Researcher: How does an antibody fit a surface where acidic side chains, costly to strip of water, lie among aromatic rings? That is the problem posed by our target, a YopX protein domain-containing protein from Bacillales.

The target sequence is: MKNIKILKKGHVLENGSLFDETFGYGGDEYDSFIVQYDQEGTEHLFTGIIYDCYENGNLASYYVVKDGIKHGEMVQYYLNGQVKEIKYLNNNLLEGPQKE

The starting antibody Fv, heavy and light, is: VH: DVQLQESGPSLVKPSQTLSLTCSVTGDSTTIYGLSWIRKFPGNRLEYMGYVRYDGDTYYNPSLKSRISITRDTSKNQYYLDLNSVTTEDTATYYCANKQLNYWGQGTLVTVSA VL: DIVLTQSPATLSVTPGNSVSLSCRASQSVNDNVHWYQQKSHESPRLLIKAAFSLHSGIPSRFSGSGSGTDFTLSINSVETEDFGMYFCQQQFDKESTFGGGTKLEIK

Predicted starting complex, target first:
Amino acid sequence: MKNIKILKKGHVLENGSLFDETFGYGGDEYDSFIVQYDQEGTEHLFTGIIYDCYENGNLASYYVVKDGIKHGEMVQYYLNGQVKEIKYLNNNLLEGPQKE
Amino acid sequence: DVQLQESGPSLVKPSQTLSLTCSVTGDSTTIYGLSWIRKFPGNRLEYMGYVRYDGDTYYNPSLKSRISITRDTSKNQYYLDLNSVTTEDTATYYCANKQLNYWGQGTLVTVSA
Amino acid sequence: DIVLTQSPATLSVTPGNSVSLSCRASQSVNDNVHWYQQKSHESPRLLIKAAFSLHSGIPSRFSGSGSGTDFTLSINSVETEDFGMYFCQQQFDKESTFGGGTKLEIK
Repeated sequence: MKNIKILKKGHVLENGSLFDETFGYGGDEYDSFIVQYDQEGTEHLFTGIIYDCYENGNLASYYVVKDGIKHGEMVQYYLNGQVKEIKYLNNNLLEGPQKE
Repeated sequence: DVQLQESGPSLVKPSQTLSLTCSVTGDSTTIYGLSWIRKFPGNRLEYMGYVRYDGDTYYNPSLKSRISITRDTSKNQYYLDLNSVTTEDTATYYCANKQLNYWGQGTLVTVSA
Repeated sequence: DIVLTQSPATLSVTPGNSVSLSCRASQSVNDNVHWYQQKSHESPRLLIKAAFSLHSGIPSRFSGSGSGTDFTLSINSVETEDFGMYFCQQQFDKESTFGGGTKLEIK
């Protein structure tokens, strides 16, 4: 039986970033990439773990980003903390493999 | 925390220029660009274009010959000019930040003879 | 240009039941689809960004999914304040577009 490996919630909360006002979408004319703004307002393509939380503080999702593009696992949780969905993203902005 | 407010005329005659202002209050340092969107009768939304914090613009190709979006950073104001209007330009006009998570309340502009 | 087709045009639901709203793109937009709610006499309100990311302050009963051409907004246990118009929007190509909307109404 194949086990799908995901990060522990504690690791995500300790090492990831909440998508707050320092994050946005940019990097091209149509803001296609995940960026983080520095103190001067300059956009930087983000690499790392991003998470979101429900209103009660429980982890709602996390995903892995490389050079502003979702690349790696994406995990969604129910409000009660059970895993709702796990996907592995090989996003098309990097001209990833075509599925045939 | 930021607030957006549209202002301008509610009635414009055909062939004239529709000119609207979006005023930004609150923490304007979180505005990295400003968009204009309109909603036609019948609930259809149209993205009109934006201006970035560096002054670069994008215009919807359907409006490109008629639209101008500009800014005055000293006043924290953004402007929409739409030339040569017709009755088909009657809509509620919204300004919003580029990420479309802050919206003004909207202003109805009627184009009528 | 990229056309977004929302279905159904109108969805009638009894409060407490769950629903799914569809947005289909005429070509791949990766995950660059966003969902908005608009109630009568109000401005649009961002619900979901980038297909699945819940915007700050949005109740947990809202969720998004999909990538490429097929996108879904789900509302688990609809509440009376959820009735109104729902729009998807893409910002993948230079031409940003909105879908035609789905009206969510009380059954």

Modeller: All structures and outcomes here are computed, so experiments might show something different. Residues are numbered sequentially along each chain, without an antibody numbering scheme. The starting Fv has no reliably predicted placement on the target.

Researcher: What does heavy Thr30Arg do in CDR-H1?

Modeller: It is predicted to be beneficial. The complex now takes a definite arrangement, with the arginine lying against target Glu21 and forming a salt bridge. A long, positive side chain plausibly suits this acidic loop better than short threonine. This mutant becomes the working design.

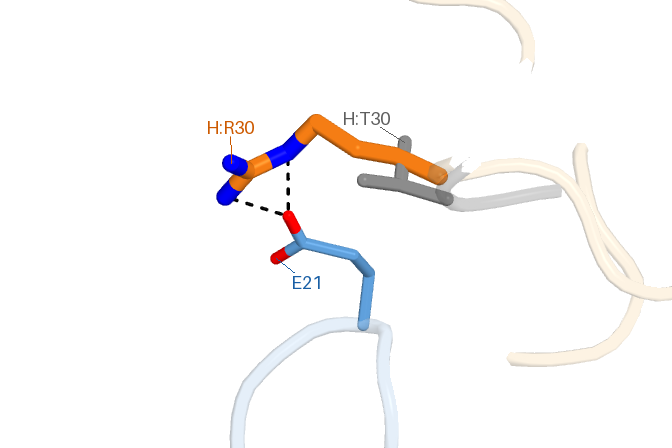
Heavy Thr30Arg beside target Glu21, with the old binder overlaid on the new pose; in close-ups the old side chain is gray, the new one orange and target residues blue. Only one of the repeated predictions is pictured each time, with dashes for its possible hydrogen bonds; the text counts only contacts that most of the models share.

Researcher: And light Asn32Trp, in CDR-L1?

Modeller: Computed binding is about unchanged. Asparagine rests against target Tyr25, and tryptophan extends that contact to Ser32 and Phe33. Meanwhile light Phe52 loses target Tyr63, which may offset the gain. Asparagine stays.

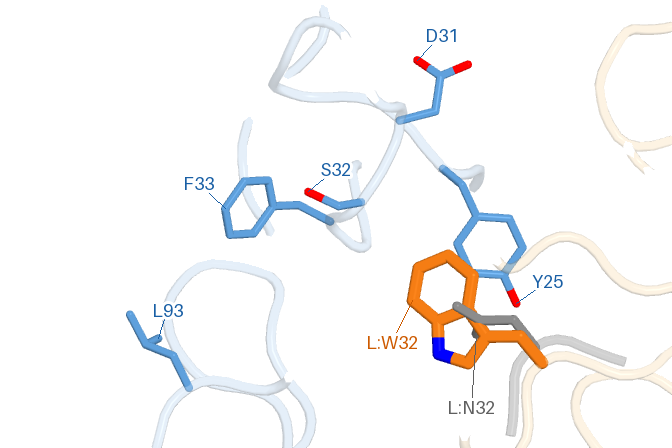
Light Asn32Trp with target Tyr25, Ser32 and Phe33.

Researcher: What about heavy Tyr32Ser, in CDR-H1?

Modeller: The predicted effect is strongly negative. Tyrosine lies across target Glu21, Thr22 and Tyr37, and with serine the Fv has no dependable placement. Serine retains a hydroxyl but probably cannot replace the ring's broad surface, so we keep tyrosine.

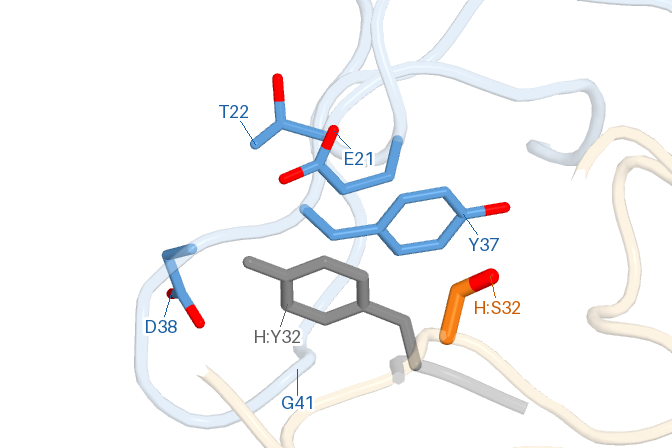
Heavy Tyr32Ser with target Glu21, Thr22 and Tyr37.

Researcher: Suppose we make light Asp31Leu in CDR-L1.

Modeller: This mutant is expected to be a much weaker binder. Aspartate sits against target Lys70 in a salt bridge, whereas leucine leaves the whole pose uncertain. Its size is similar, so the missing charge is the likely cause. Aspartate remains.

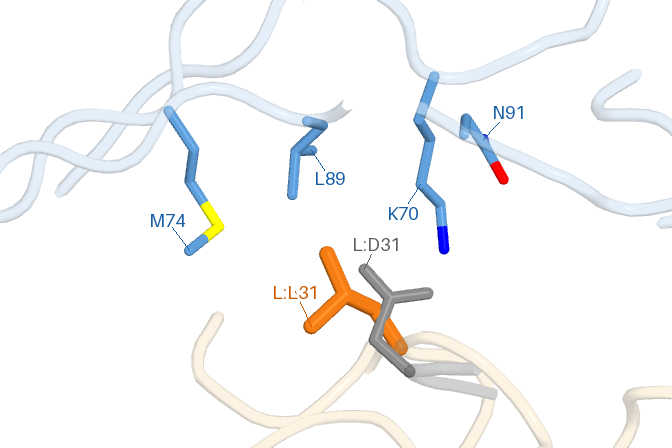
Light Asp31Leu near target Lys70 and Met74.

Researcher: How does light Phe52Tyr fare in CDR-L2?

Modeller: It is predicted to be neutral. Phenylalanine covers target Ser61, Tyr63, Met74 and Gln76. Tyrosine holds only Tyr63 and Met74 of those, but adds a hydrogen bond to Lys70. The trade appears even, and the working design is unaltered.

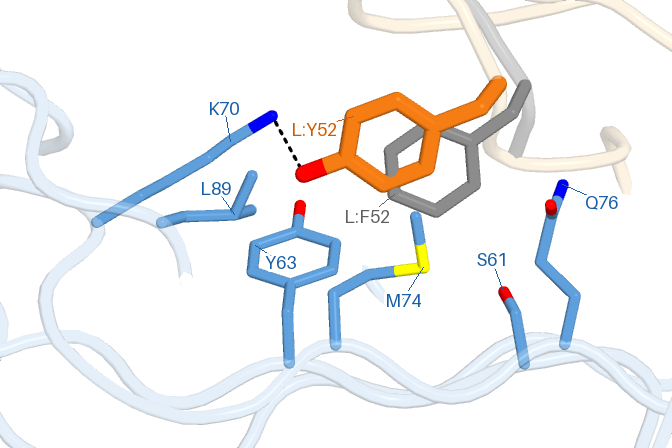
Light Phe52Tyr among target Ser61, Tyr63, Lys70, Met74 and Gln76.

Researcher: What happens with heavy Asp54Lys, in CDR-H2?

Modeller: The modelled interaction gets stronger. Aspartate has no consistent partner, while lysine reaches target Gly41 and Thr42 and hydrogen-bonds to the latter. Reversing the charge may also help near target Glu40 and Glu43. Although light Asp31 loses some close contact with target Lys70 here, the replacement is carried forward.

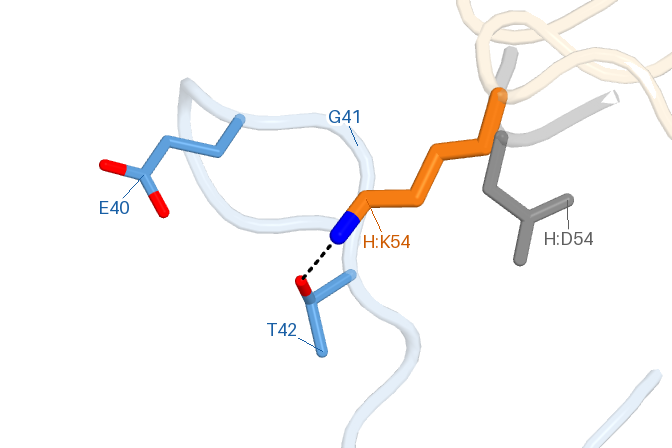
Heavy Asp54Lys beside target Glu40, Gly41 and Thr42.

Researcher: And heavy Asn101Phe, in CDR-H3?

Modeller: Computed binding goes up sharply. Asparagine only grazes target Glu21, but phenylalanine settles against both Asp20 and Glu21. Acidic residues have carbon atoms that a ring can cover. Light Lys49 also gains a hydrogen bond to the backbone of target Phe19, and light Ser53 meets that residue, suggesting the whole loop is better seated. Phenylalanine joins the working design.

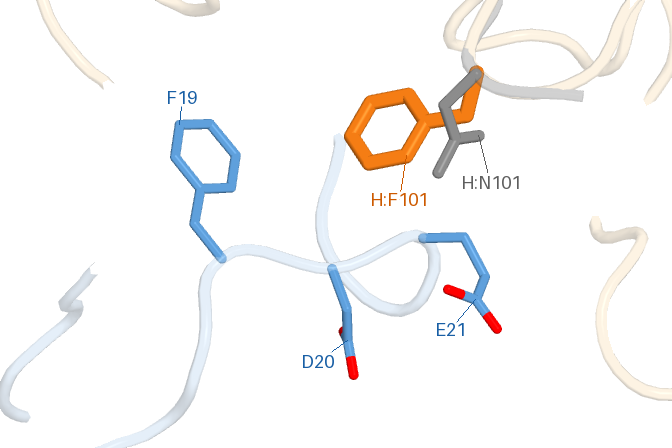
Heavy Asn101Phe against target Phe19, Asp20 and Glu21.

Researcher: What does light Phe52Trp do?

Modeller: It is predicted to be deleterious. Tryptophan keeps target Ser61, Met74 and Gln76 but loses Tyr63, which phenylalanine and tyrosine both touch. Light Ser53 trades target Phe19 for a hydrogen bond to Asp52, and heavy Phe101 picks up Phe19. The larger ring may shift the fit unfavorably, so phenylalanine stays.

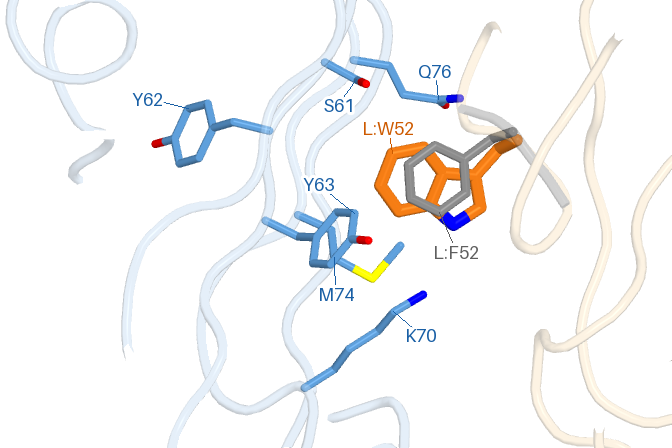
Light Phe52Trp with target Ser61, Tyr63, Met74 and Gln76.

Researcher: How about heavy Arg30Lys?

Modeller: The predicted effect is negligible. Lysine still lies along target Glu21, though without arginine's salt bridge. That specific bridge therefore seems dispensable, and a long, positive side chain may be enough. We retain arginine.

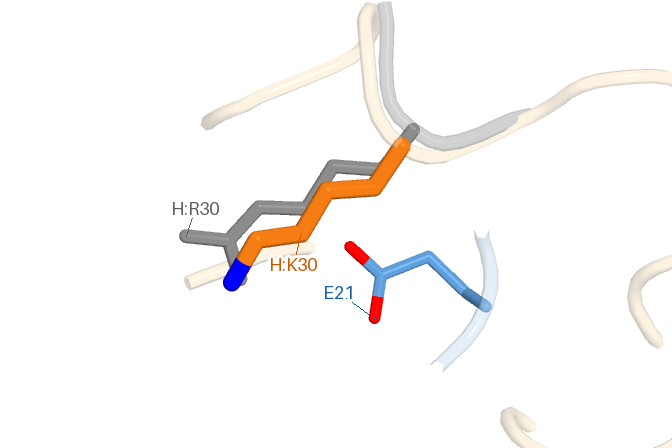
Heavy Arg30Lys beside target Glu21.

Researcher: And light Asp31Lys?

Modeller: Computed binding goes down steeply. The salt bridge to target Lys70 disappears, and the new lysine touches Met74 while approaching the like charge of Lys87. The heavy chain gains some contact, but the light chain loses contacts with target Tyr25 and Phe19. Together with the leucine result, this suggests a need for negative charge here, so aspartate is kept.

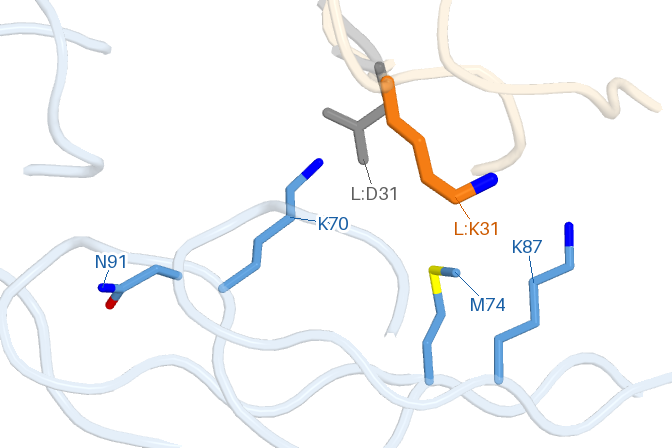
Light Asp31Lys near target Lys70, Met74 and Lys87.

Researcher: What comes of heavy Phe101Asp?

Modeller: The modelled interaction gets much weaker. Aspartate hardly reaches target Asp20 and Glu21, where the ring fits closely, and light Ser53 parts from target Phe19. Lost surface and repulsion between acids probably both contribute. Phenylalanine stays.

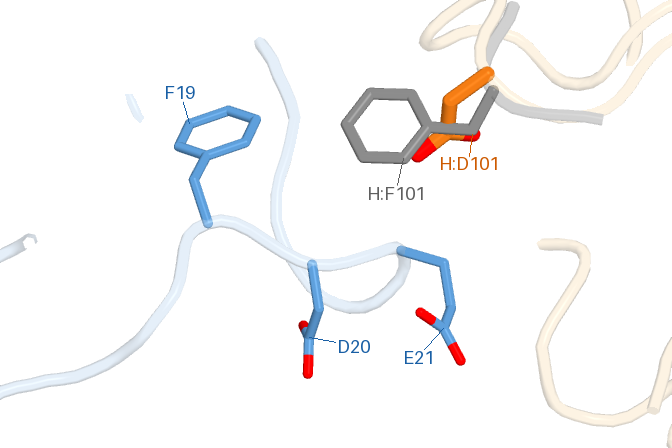
Heavy Phe101Asp with target Phe19, Asp20 and Glu21.

Researcher: Does heavy Arg52Lys, in CDR-H2, change anything?

Modeller: This mutant is expected to bind about as well. Both side chains form salt bridges with target Asp31 and Glu43, and lysine also rests against Glu43. Either positive group appears to serve, and the working design keeps arginine.

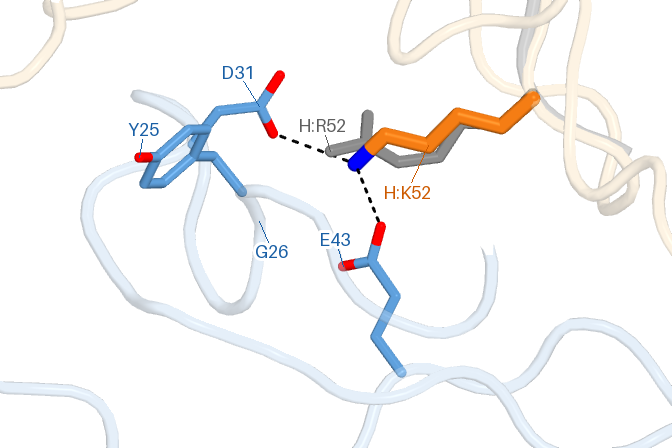
Heavy Arg52Lys with target Asp31 and Glu43.

Researcher: What about the framework replacement light Lys49Tyr?

Modeller: Its predicted effect is negative. Lysine touches target Phe19, hydrogen-bonds to its backbone and forms a salt bridge with Asp52. Tyrosine touches Phe19, Asp52 and Tyr63 and hydrogen-bonds to the latter two, while the heavy chain gains contacts. However, lysine's backbone bond and salt bridge are gone, light Phe52 loses target Ser61 and Tyr63, and light Asn32 loses target Tyr25. The gains apparently cannot compensate, so lysine remains.

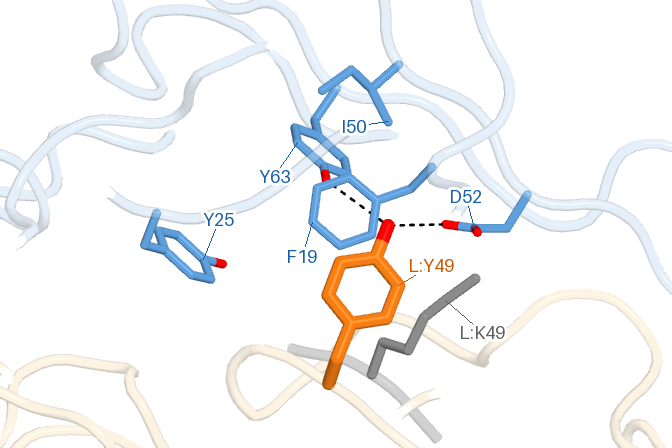
Light Lys49Tyr among target Phe19, Asp52 and Tyr63.

Researcher: And heavy Asn97Arg, in CDR-H3?

Modeller: It is predicted to be severely deleterious. Both residues merely brush target Glu21, so their own contacts do not explain it. Elsewhere, heavy Arg30 loses Glu21, salt bridge included, and heavy Tyr32 exchanges target Thr22 for Gly41. Arginine's bulk may displace CDR-H1. We keep asparagine.

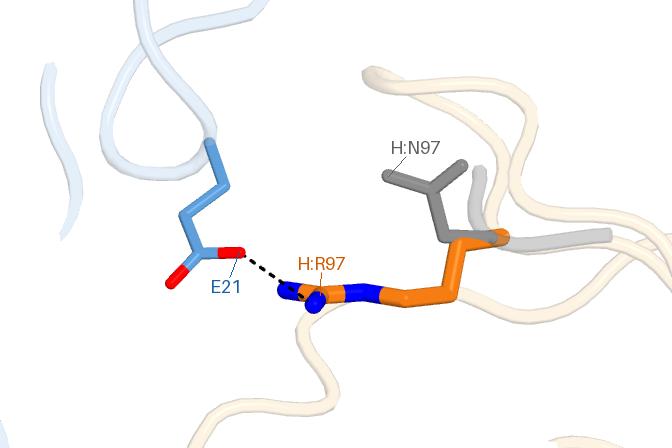
Heavy Asn97Arg near target Glu21.

Researcher: How does heavy Phe101Leu compare?

Modeller: This mutant is expected to be a weaker binder, though the drop is smaller than with aspartate. Leucine still contacts target Asp20 and Glu21, but light Lys49 loses its backbone bond to target Phe19, light Ser53 leaves Phe19, and light Asn32 leaves target Tyr25. Hydrophobicity alone seems less effective than a flat ring, and phenylalanine is retained.

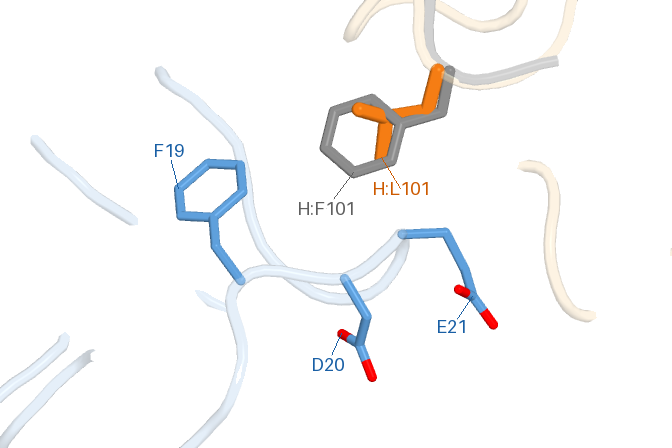
Heavy Phe101Leu with target Phe19, Asp20 and Glu21.

Researcher: What does light Phe92Tyr do in CDR-L3?

Modeller: Computed binding holds about level. Phenylalanine skims target Gln98, and tyrosine skims Tyr30 instead. Neither engages much, which probably explains the tolerance. The replacement is not adopted.

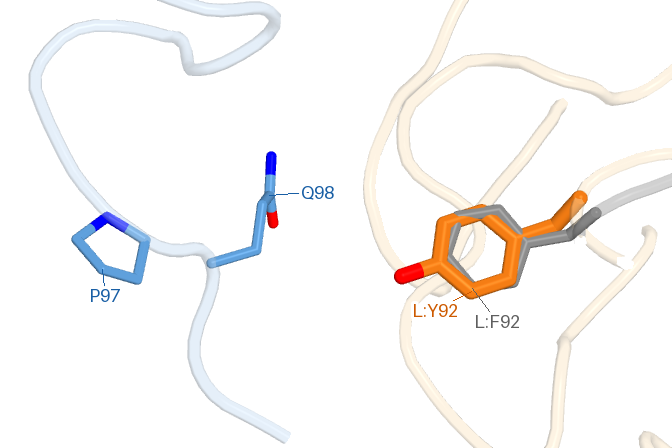
Light Phe92Tyr near target Pro97 and Gln98.

Researcher: And heavy Gln99Leu, in CDR-H3?

Modeller: The modelled interaction gets far weaker. Glutamine hydrogen-bonds to the backbone of target Glu21 and Phe23. Leucine lies against Phe23, Gly24 and Tyr25, but its side chain cannot make those bonds, likely leaving backbone groups without partners. Heavy Tyr32 gains target Gly41, while light Ser53 loses target Phe19. Glutamine stays.

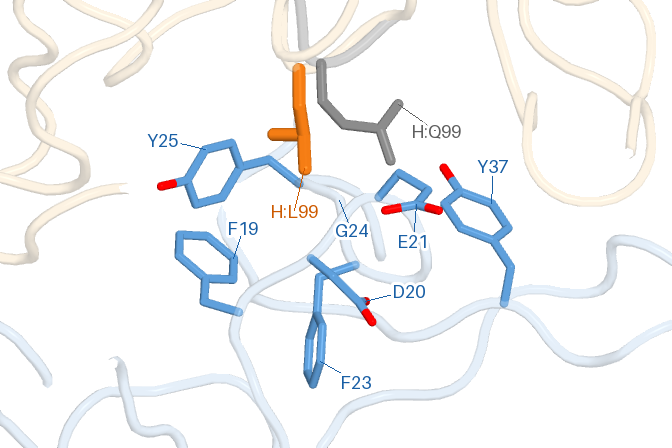
Heavy Gln99Leu with target Glu21, Phe23, Gly24 and Tyr25.

Researcher: Which design comes out best overall?

Modeller: The one combining heavy Thr30Arg, Asp54Lys and Asn101Phe, with the light chain unchanged. It has a confidently modelled interface and is expected to be a much stronger binder than the start.

Its sequence is: VH: DVQLQESGPSLVKPSQTLSLTCSVTGDSTRIYGLSWIRKFPGNRLEYMGYVRYKGDTYYNPSLKSRISITRDTSKNQYYLDLNSVTTEDTATYYCANKQLFYWGQGTLVTVSA VL: DIVLTQSPATLSVTPGNSVSLSCRASQSVNDNVHWYQQKSHESPRLLIKAAFSLHSGIPSRFSGSGSGTDFTLSINSVETEDFGMYFCQQQFDKESTFGGGTKLEIK

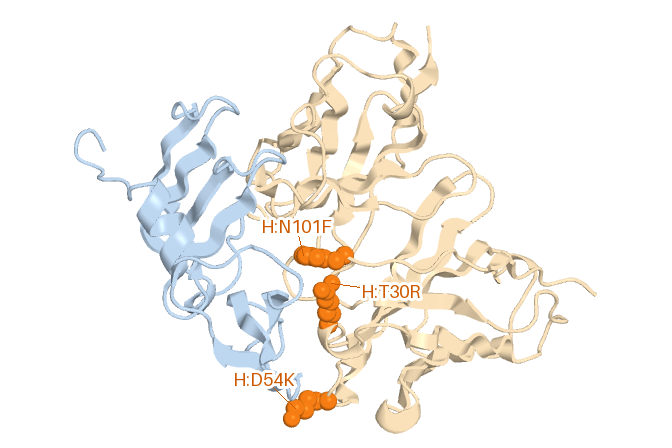
The final complex, with the target pale blue, the binder pale orange and side chains that differ from the start as orange spheres.

Researcher: So what does this target want from a binder?

Modeller: Around target Asp20 and Glu21, the predictions favor aromatic rings at heavy 32 and 101, arginine or lysine at heavy 30, and glutamine at heavy 99 to bond with the backbone. They favor lysine at heavy 54 for target Thr42 and accept either arginine or lysine at heavy 52 for target Asp31 and Glu43. Heavy Tyr50, Tyr53, Lys98 and Tyr102 and light Lys94 also contribute contacts, though their preferences are untested.

On the light chain, the predictions favor aspartate at 31 facing target Lys70, lysine at 49 for target Phe19 and Asp52, and phenylalanine or tyrosine at 52 over target Tyr63 and Met74. They disfavor a small residue at heavy 32, an acid at heavy 101, arginine at heavy 97 and tryptophan at light 52. Above all, they warn against trading well-placed polar partners, such as light Asp31 and heavy Gln99, for hydrophobic bulk.